# Editing a Minibinder Against an HK97 gp10-Family Phage Protein

The target is a phage protein of the HK97 gp10 family.

Target sequence: MVKVKIEGLEAVTKGLKSKKADMQKVSDLVKKHGAGLSDKTQRNMLSQYRGHFEGNKFVKPTGATRRSSVVQIEDNGLTAKVQPGTKYFPYLEYGTRFMAARPTLGPAFRIEAPLFQEDVKKLIEE

Starting binder, 65 residues: MPSITISFGKISEEEAEELFSEAIELIVEKGLPVRVMLEDGKNQRLAILIKEDDEYYLFQMEEIN

A model of the two together, with the target as the first chain:
């Protein structure tokens, strides 16, 4: 079941109609926050993926998941996507029965989302 | 595979009603952009719906598992 939570209604009172929209500005905003999301995810991966012991041997992180977490621009610049490309990324992000979660992408969302919302608000109110 | 997408685009009235159902009345009547957060334990979504000249536009940031 999806729970809907409505926030910030008072903060945004004008639509694109009150300002002449510039699709280049929209694309730049999407690309900016896509890049910000990618950068934050990769920084989180440097922090979270520190290596571990398997018995007596220390196993270093490979860096593969981090290097695969670059932003992909789609839909003529109107979509930015960050999708870590290793098959084992979900287990790193959410953990398993035997391994604690090492969140990277989820926390990046939580930091980037309010920044994106603020920039959308500014764009609408121009 | 988990991903996050940031996007802007036009959506249909039907799509807007599916996403915002109980909030769509406030958007239509008051002309207010609405932020919607979806909480299903693993997914996050920021959605800002804008109605302009009988068209619906959506800014969103969406986490997909």
């Amino acid at each position: 079941m999806v729970k809907v939570k409505i926030e910030g209604l008072e903060a945004v009172t004008k639509g694109l109609k009150s300002k002449k929209a510039d699709m280049q500005k929209v694309s730049d905003l999407v690309k900016k926050h896509g890049a910000g999301l990618s950068d934050k995810t990769q920084r989180n991966m440097l922090s979270q993926y520190r290596g571990h012991f398997e018995g007596n041997k220390f196993v270093k992180p490979t860096g593969a998941t981090r290097r695969s977490s670059v932003v992909q621009i789609e839909d003529n610049g109107l979509t930015a996507k960050v999708q870590p490309g290793t098959k084992y990324f979900p287990y790193l992000e959410y953990g398993t029965r035997f391994m604690a979660a090492r969140p990277t992408l989820g926390p990046a969302f939580r930091i980037e989302a309010p920044l994106f919302q603020e920039d959308v608000k500014k764009l609408i109110e121009e | 595979m988990p991903s996050i997408t940031i996007s802007f685009g036009k959506i249909s009235e039907e799509e807007a009603e599916e996403l915002f159902s109980e909030a769509i009345e406030l958007i239509v009547e008051k002309g207010l952009p609405v932020r919607v957060m979806l909480e299903d334990g693993k997914n996050q979504r920021l959605a800002i719906l804008i109605k302009e000249d009988d068209e619906y536009y959506l800014f969103q940031m969406e986490e997909i598992n």

Every structure and every verdict below was computed, with binding judged from modelled complexes rather than measured in a lab.

## Strand 1, strand 2 and the loop between helix and sheet

The first candidate carried S3K + F8I + R35Y. In the starting design, binder Ser3 rested against target Gln83. Binder Phe8 sat among target Met23 and Val26, and its backbone paired with target Leu78. Binder Arg35, on strand 2, formed a salt bridge with target Glu7 and a hydrogen bond with target Gln117. Binding to the target under S3K + F8I + R35Y was predicted to be impaired, so the starting design remained the current lead. Ile8 kept the backbone pairing but lost Met23, and Tyr35 swapped the salt bridge for contacts with Glu7, Gln117 and Lys121. Lys3 now lay against target Lys81, and those two like charges may have been part of the cost.

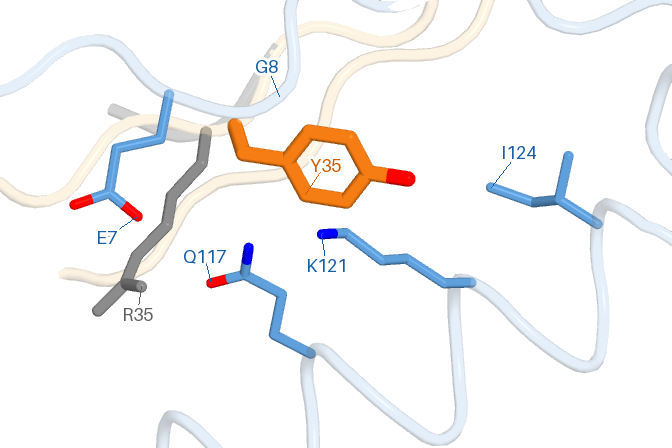
R35Y in close-up, with the old binder side chain in gray, the new one in orange, and the target's Glu7, Gln117 and Lys121 among the residues in blue. Throughout, dashed lines are the polar contacts of just the one model drawn; a bond that most other predictions lack is treated as absent in the text.

The second candidate, L32V + R45L, altered two lightly engaged positions. Binder Leu32, in the loop before strand 2, grazed target Leu9 and Val12, while binder Arg45 brushed target Phe109. Relative to the current lead, L32V + R45L was predicted to strongly disfavor complex formation with the target, and it was dropped. Val32 settled against Leu9, and Leu45 found no lasting partner. The neighboring binder Gln44 also lost its hydrogen bonds to the target. These contacts don't account for so large a drop.

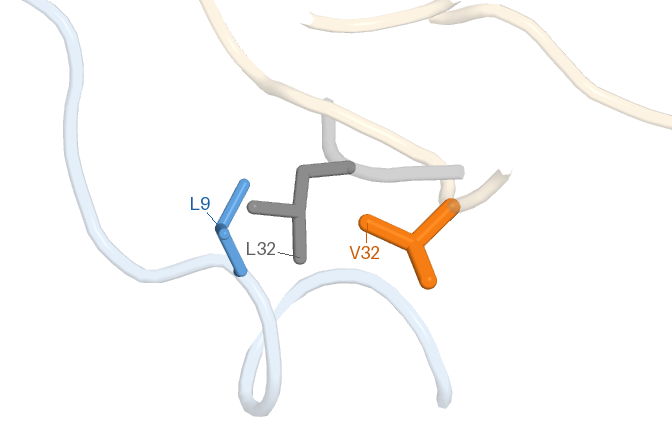
L32V beside target Leu9, with the old binder laid onto the new pose.

Next came R35W + R45V + M61L. Arg35 and Arg45 had the contacts already described, and binder Met61, on strand 4, nestled among target Phe109, Glu112, Ala113 and Phe116. Against the current lead, R35W + R45V + M61L likely loses on binding, by the model's estimate, so the lead did not change. Trp35 covered target Glu7, Gln117 and Val120 but gave up the salt bridge. Val45 had no lasting contact, and Leu61 no longer reached Glu112. The contacts don't say which change mattered most.

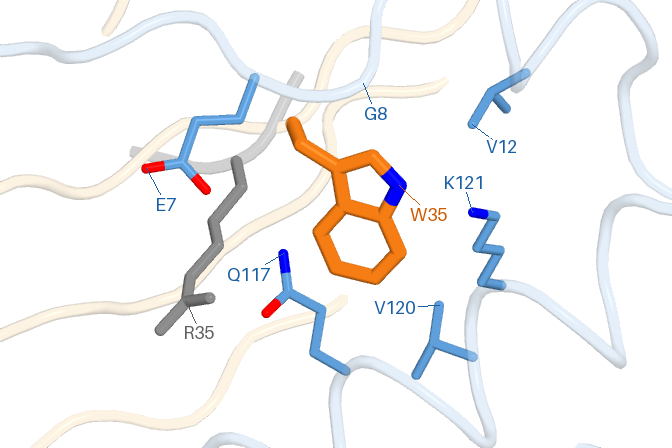
R35W in close-up, with target Glu7, Gln117 and Val120 among the residues drawn.

## Strand 2 and the far end of strand 3

M37Y + E52L followed. Binder Met37 only skimmed target Lys3, Lys5, Glu7 and Phe109, whereas binder Glu52, near the end of strand 3, leaned on target Leu16 and Lys17. After M37Y + E52L, the binder was predicted to hold on to the target about as tightly as the current lead does, so the lead stayed. Tyr37 made firmer contact with Lys5, while Leu52 traded Lys17 for target Thr13. Small gains and losses may simply have cancelled.

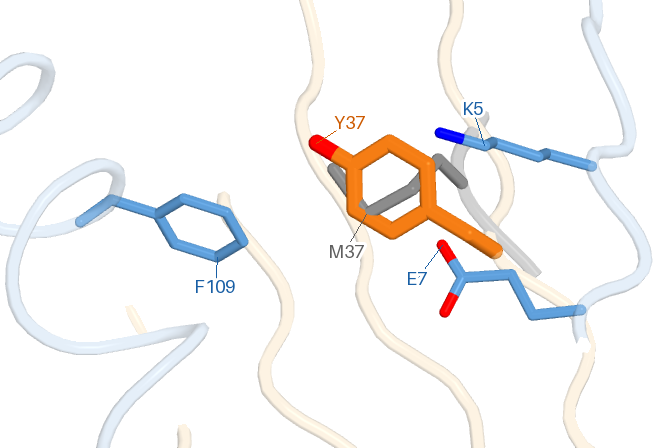
M37Y in close-up, with target Lys5, Glu7 and Phe109.

D40W + E62F tried large aromatic residues at two quiet positions: binder Asp40 scarcely met target Met1, and binder Glu62 scarcely met target Phe109. Binding to the target under D40W + E62F was predicted to be preserved, which left the lead in place. Trp40 found no stable contact, and Phe62 only grazed Phe109. Extra aromatic surface probably adds little where the target offers nothing to cover.

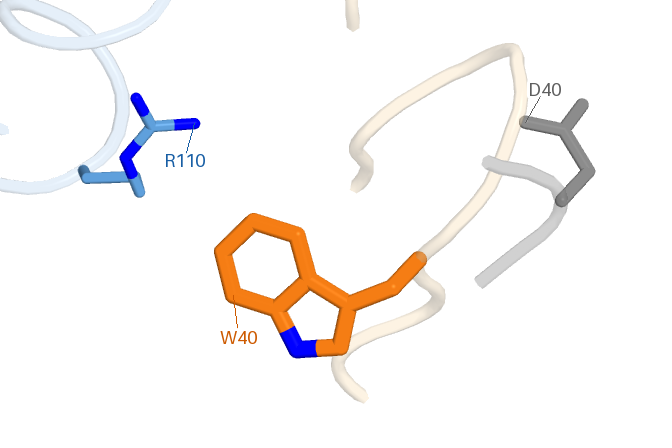
D40W near target Arg110, with the old binder laid onto the new pose.

In S7Y + Q44R, the first change replaced a binder serine lying against target Thr79. The second replaced binder Gln44, whose side chain hydrogen-bonded to target Arg110 and to the backbone of target Gly106 while also touching target Phe109. Relative to the current lead, S7Y + Q44R was predicted to leave complex formation with the target unaffected, and it was not carried forward. Tyr7 made only light contact with target Leu78 and Thr79. Arg44 kept Phe109 but now sat near Arg110, a pairing of like charges that would not be expected to help.

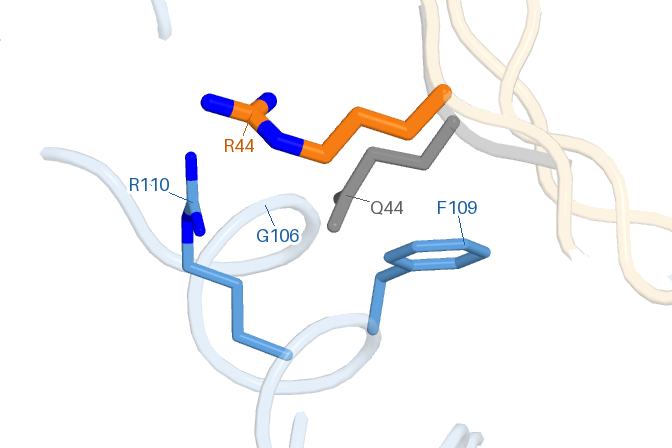
Q44R in close-up, with target Gly106, Phe109 and Arg110.

I50N + E52V returned to the end of strand 3. Binder Ile50 touched target Leu16 and Ile124, and Glu52 again began against Leu16 and Lys17. Against the current lead, I50N + E52V likely ties on binding, according to the prediction, so the lead held. Asn50 kept Ile124 but lost Leu16, while Val52 moved to target Gly15. Binder Phe59 picked up target Leu123 and Ile124, which may have offset the loss.

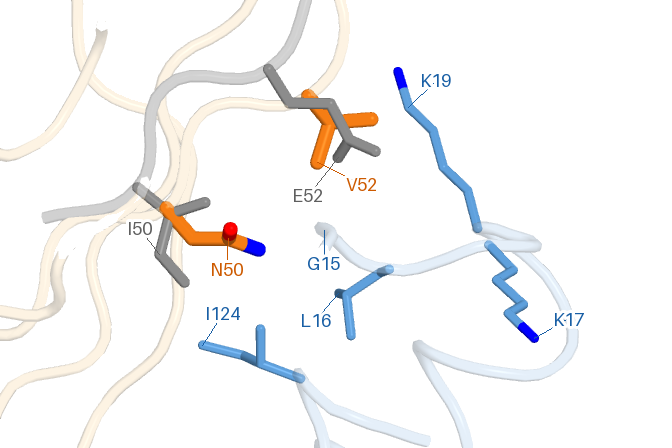
I50N and E52V in close-up, with target Gly15, Leu16, Lys17 and Ile124 among the residues drawn.

## Strand 4 and its hydrophobic patch

F59N + E62D + N65S changed three positions at the binder's end. Phe59 filled a greasy area formed by target Val26, Phe116 and Val120. Glu62 hardly met Phe109, and binder Asn65 hydrogen-bonded to target Tyr94. After F59N + E62D + N65S, the binder was predicted to hold on to the target far more loosely than the current lead does, and it was set aside. The model could not place this complex reliably, so its new contacts can't be read. A polar asparagine in place of Phe59 is a plausible contributor.

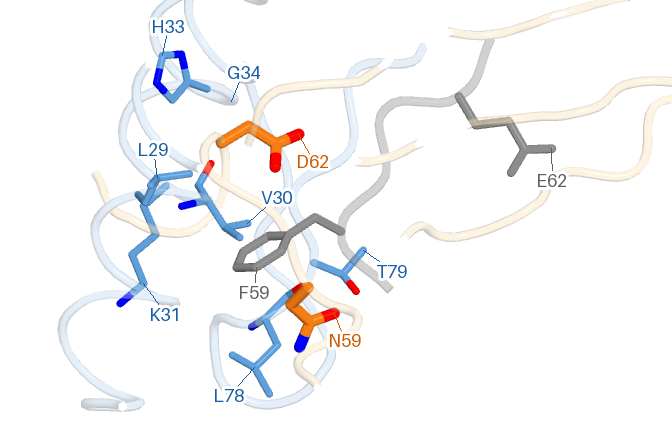
F59N and E62D laid onto the earlier design's pose, with target Leu29, Val30 and His33 among the residues drawn.

I50N + F59L + Q60V tested a gentler change at position 59. Ile50 and Phe59 had the same starting contacts as before, and binder Gln60 just reached target Phe116. Binding to the target under I50N + F59L + Q60V was predicted to be impaired, so the starting design was still the lead. The binder shifted on the target. Leu59 touched Leu16, Phe116 and Val120 but lost Val26, Asn50 hydrogen-bonded to the backbone of Leu16, and Val60 changed little. Leucine's smaller, non-aromatic side chain may fill this patch less well than phenylalanine.

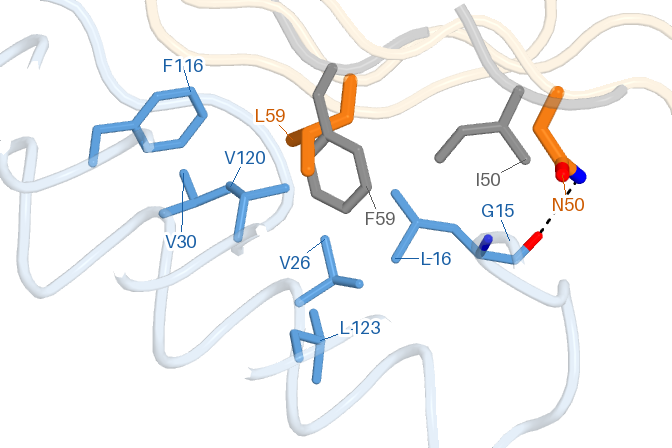
F59L and I50N in close-up, with target Leu16, Val26, Phe116 and Val120 among the residues drawn.

## The loop before strand 2

K10E + L32K changed charge at two positions. Binder Lys10 had no lasting target contact, and Leu32 only grazed target Leu9 and Val12. Relative to the current lead, K10E + L32K was predicted to favor complex formation with the target, and it became the new lead. Glu10 still touched nothing on the target, but Lys32 formed a salt bridge with target Glu10. That pairing of opposite charges is a likely reason, though the two changes were not separated. Binder Pro33 also gained a backbone pairing with Leu9.

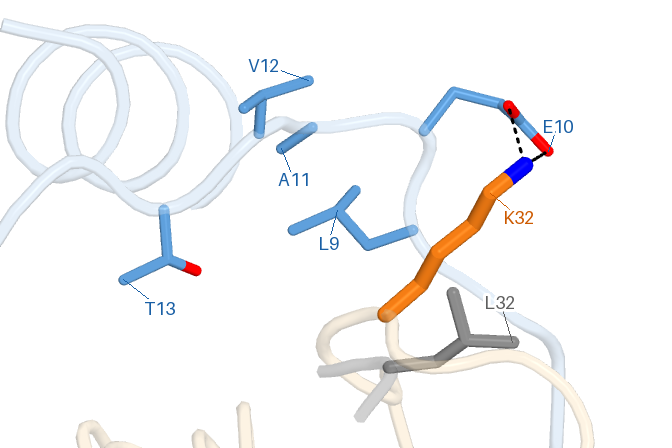
L32K in close-up, with target Leu9, Glu10 and Val12 among the residues drawn.

P2M + P33K + Q60I was built on that lead. Binder Pro2 sat against target Phe89, Pro90 and Tyr94. Pro33 touched target Leu9, Ala11 and Ile124 besides its backbone pairing, and Gln60 skimmed Phe116. Against the current lead, P2M + P33K + Q60I likely loses on binding, the model suggests, and it was discarded. Met2 reached Phe89, Glu93, Tyr94 and Leu105, and Ile60 was little different, but Lys33 lost every lasting contact. A charged lysine may suit this mostly nonpolar spot poorly.

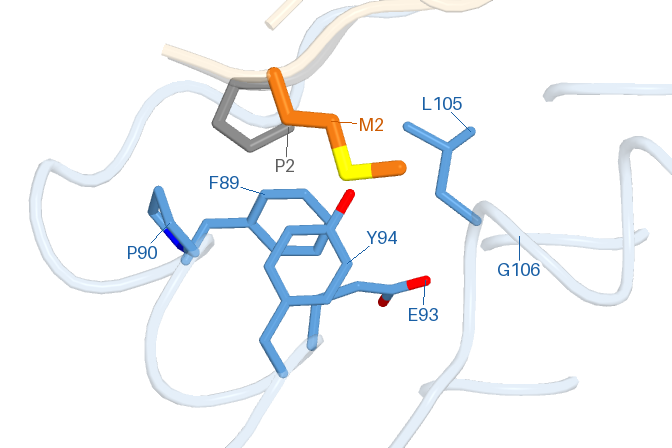
P2M in close-up, with target Phe89, Pro90, Glu93 and Tyr94 among the residues drawn.

## Strand 3 and the edges around it

E52H + N65F came next. In the current lead, Glu52's side chain hydrogen-bonded to the backbone of target Gly15, Leu16 and Lys17, while Asn65 hydrogen-bonded to Tyr94 and rested against it. After E52H + N65F, the binder was predicted to hold on to the target more loosely than the current lead does, so the lead was kept. His52 touched Thr13 and Lys17, and Phe65 stayed on Tyr94, but neither formed a hydrogen bond. Losing that polar pairing at both sites may explain the result.

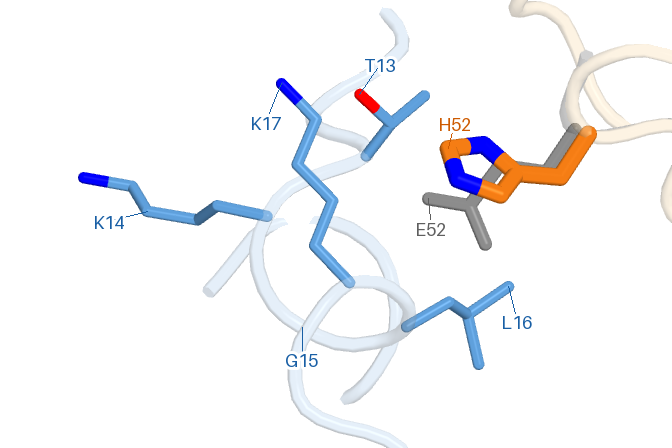
E52H in close-up, with target Thr13, Gly15, Leu16 and Lys17 among the residues drawn.

E22K + I48L + E62D spread its changes wider. Binder Glu22, on helix 2, touched target Ile6; binder Ile48, in mid-strand 3, touched target Gln117 and Val120; and Glu62 grazed Phe109. Binding to the target under E22K + I48L + E62D was predicted to be severely impaired, and the lead stood. Lys22 lost Ile6, Leu48 kept only Val120, and Asp62 behaved like Glu62. Lys32 also lost its contact with target Glu10. The size of the drop goes beyond what these contacts explain.

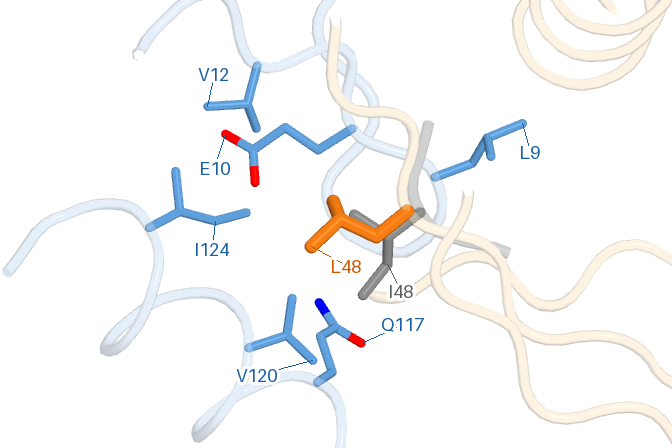
I48L in close-up, with target Gln117, Val120 and Ile124 among the residues drawn.

In E39W + L46K, binder Glu39 started with its backbone paired to target Lys3, and binder Leu46 lay against target Ala113. Relative to the current lead, E39W + L46K was predicted to disfavor complex formation with the target, so it went no further. Trp39 paired with Lys5 instead and covered it, while Lys46 still touched Ala113. Placing a charge against nonpolar Ala113 is one possible cost.

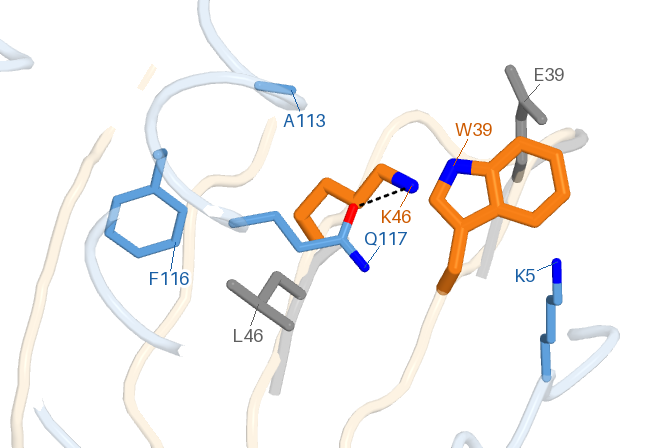
E39W and L46K with target Lys5, Ala113, Phe116 and Gln117, the old binder laid onto the new pose.

## Back to strands 1 and 2

F8L + L38I trimmed one side chain and reshaped another. Phe8 now touched target Leu16, Met23 and Val26 as well as pairing with Leu78, while binder Leu38 rested on target Val4. Against the current lead, F8L + L38I likely loses on binding, as modelled, and the lead was unchanged. Leu8 kept the backbone pairing but, of the three side-chain partners, only Val26. Ile38 still met Val4. The smaller residue at position 8 probably covers too little of the pocket.

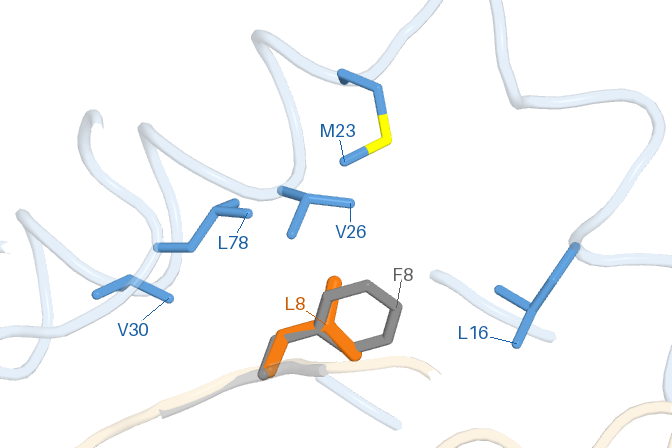
F8L in close-up, with target Leu16, Met23, Val26 and Leu78 among the residues drawn.

R35A + D40E revisited two earlier positions. Arg35 still had its salt bridge to Glu7 and hydrogen bond to Gln117, along with a backbone pairing to Glu7, and Asp40 touched target Val2. After R35A + D40E, the binder was predicted to hold on to the target more tightly than the current lead does, and it took over as lead. Ala35 kept the backbone pairing and touched Leu9, while Glu40 stayed on Val2. The contacts don't explain the gain, since the salt bridge was lost.

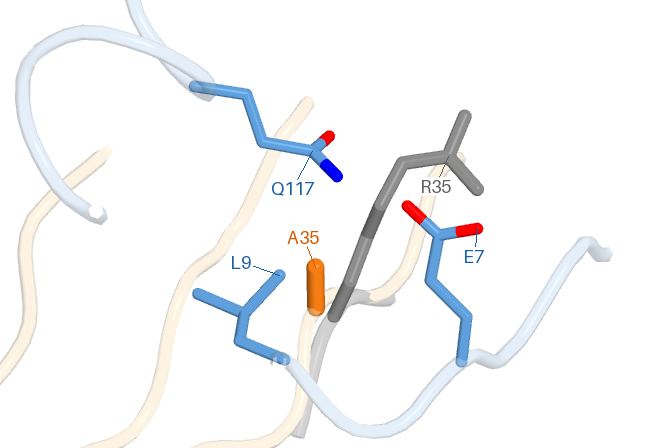
R35A in close-up, with target Glu7, Leu9 and Gln117.

T5W + L38E + Y57K started from that lead. Binder Thr5 lightly met target Thr79, Ala80 and Lys81; Leu38 rested on Val4; and binder Tyr57 touched Leu16 and Lys17. Binding to the target under T5W + L38E + Y57K was predicted to be improved, and this candidate became the lead. Trp5 covered Thr79 and Lys81, Glu38 stayed on Val4, and Lys57 only grazed Leu16 and target Ser18. Tryptophan's larger surface may have helped, though no variant isolated it.

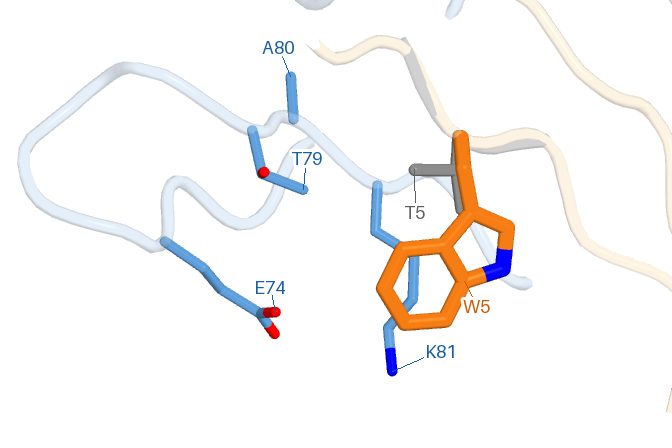
T5W in close-up, with target Thr79, Ala80 and Lys81 among the residues drawn.

That last candidate was the overall best, predicted to bind far better than the starting design. It combines T5W, K10E, L32K, R35A, L38E, D40E and Y57K.

Final binder: MPSIWISFGEISEEEAEELFSEAIELIVEKGKPVAVMEEEGKNQRLAILIKEDDEYKLFQMEEIN

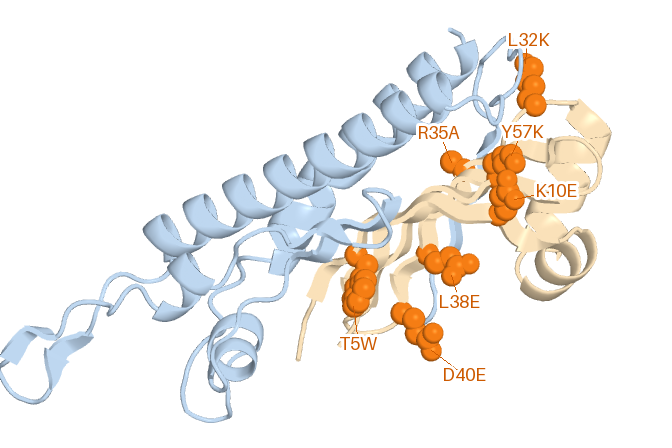
The whole final complex, with the target in pale blue, the binder in pale orange, and the side chains that differ from the start as orange spheres.

## What this target wants from a binder

The predictions favor a nonpolar core. On the binder, Ile4, Ile6, Phe8, Ile48, Phe59 and Met61 line the greasy face made by target Val26, Val30, Phe109, Phe116 and Val120. Positions 8 and 59 seem to want phenylalanine: every smaller or polar replacement came in a losing candidate, although always alongside other changes.

Around that core, charge and size matter. Lysine at position 32 can pair with target Glu10, and proline looks safer than lysine at 33. At 35, alanine appeared in a winning candidate while tyrosine and tryptophan appeared in losing ones, so the arginine salt bridge seems dispensable. Tryptophan at 5 and glutamate at 38 and 40 also arrived in winning combinations, but their separate effects are unknown.

Position 52 tolerated leucine and valine in the starting design. Once glutamate there was hydrogen-bonding to the target's backbone, a candidate with histidine lost. Asparagine at 65, which bonds to target Tyr94, also looks worth keeping.

The predictions advise caution with lysine at position 3, near target Lys81, and at 46, against Ala113. They also suggest that adding bulk at quiet edge positions such as 40 and 62 brings little.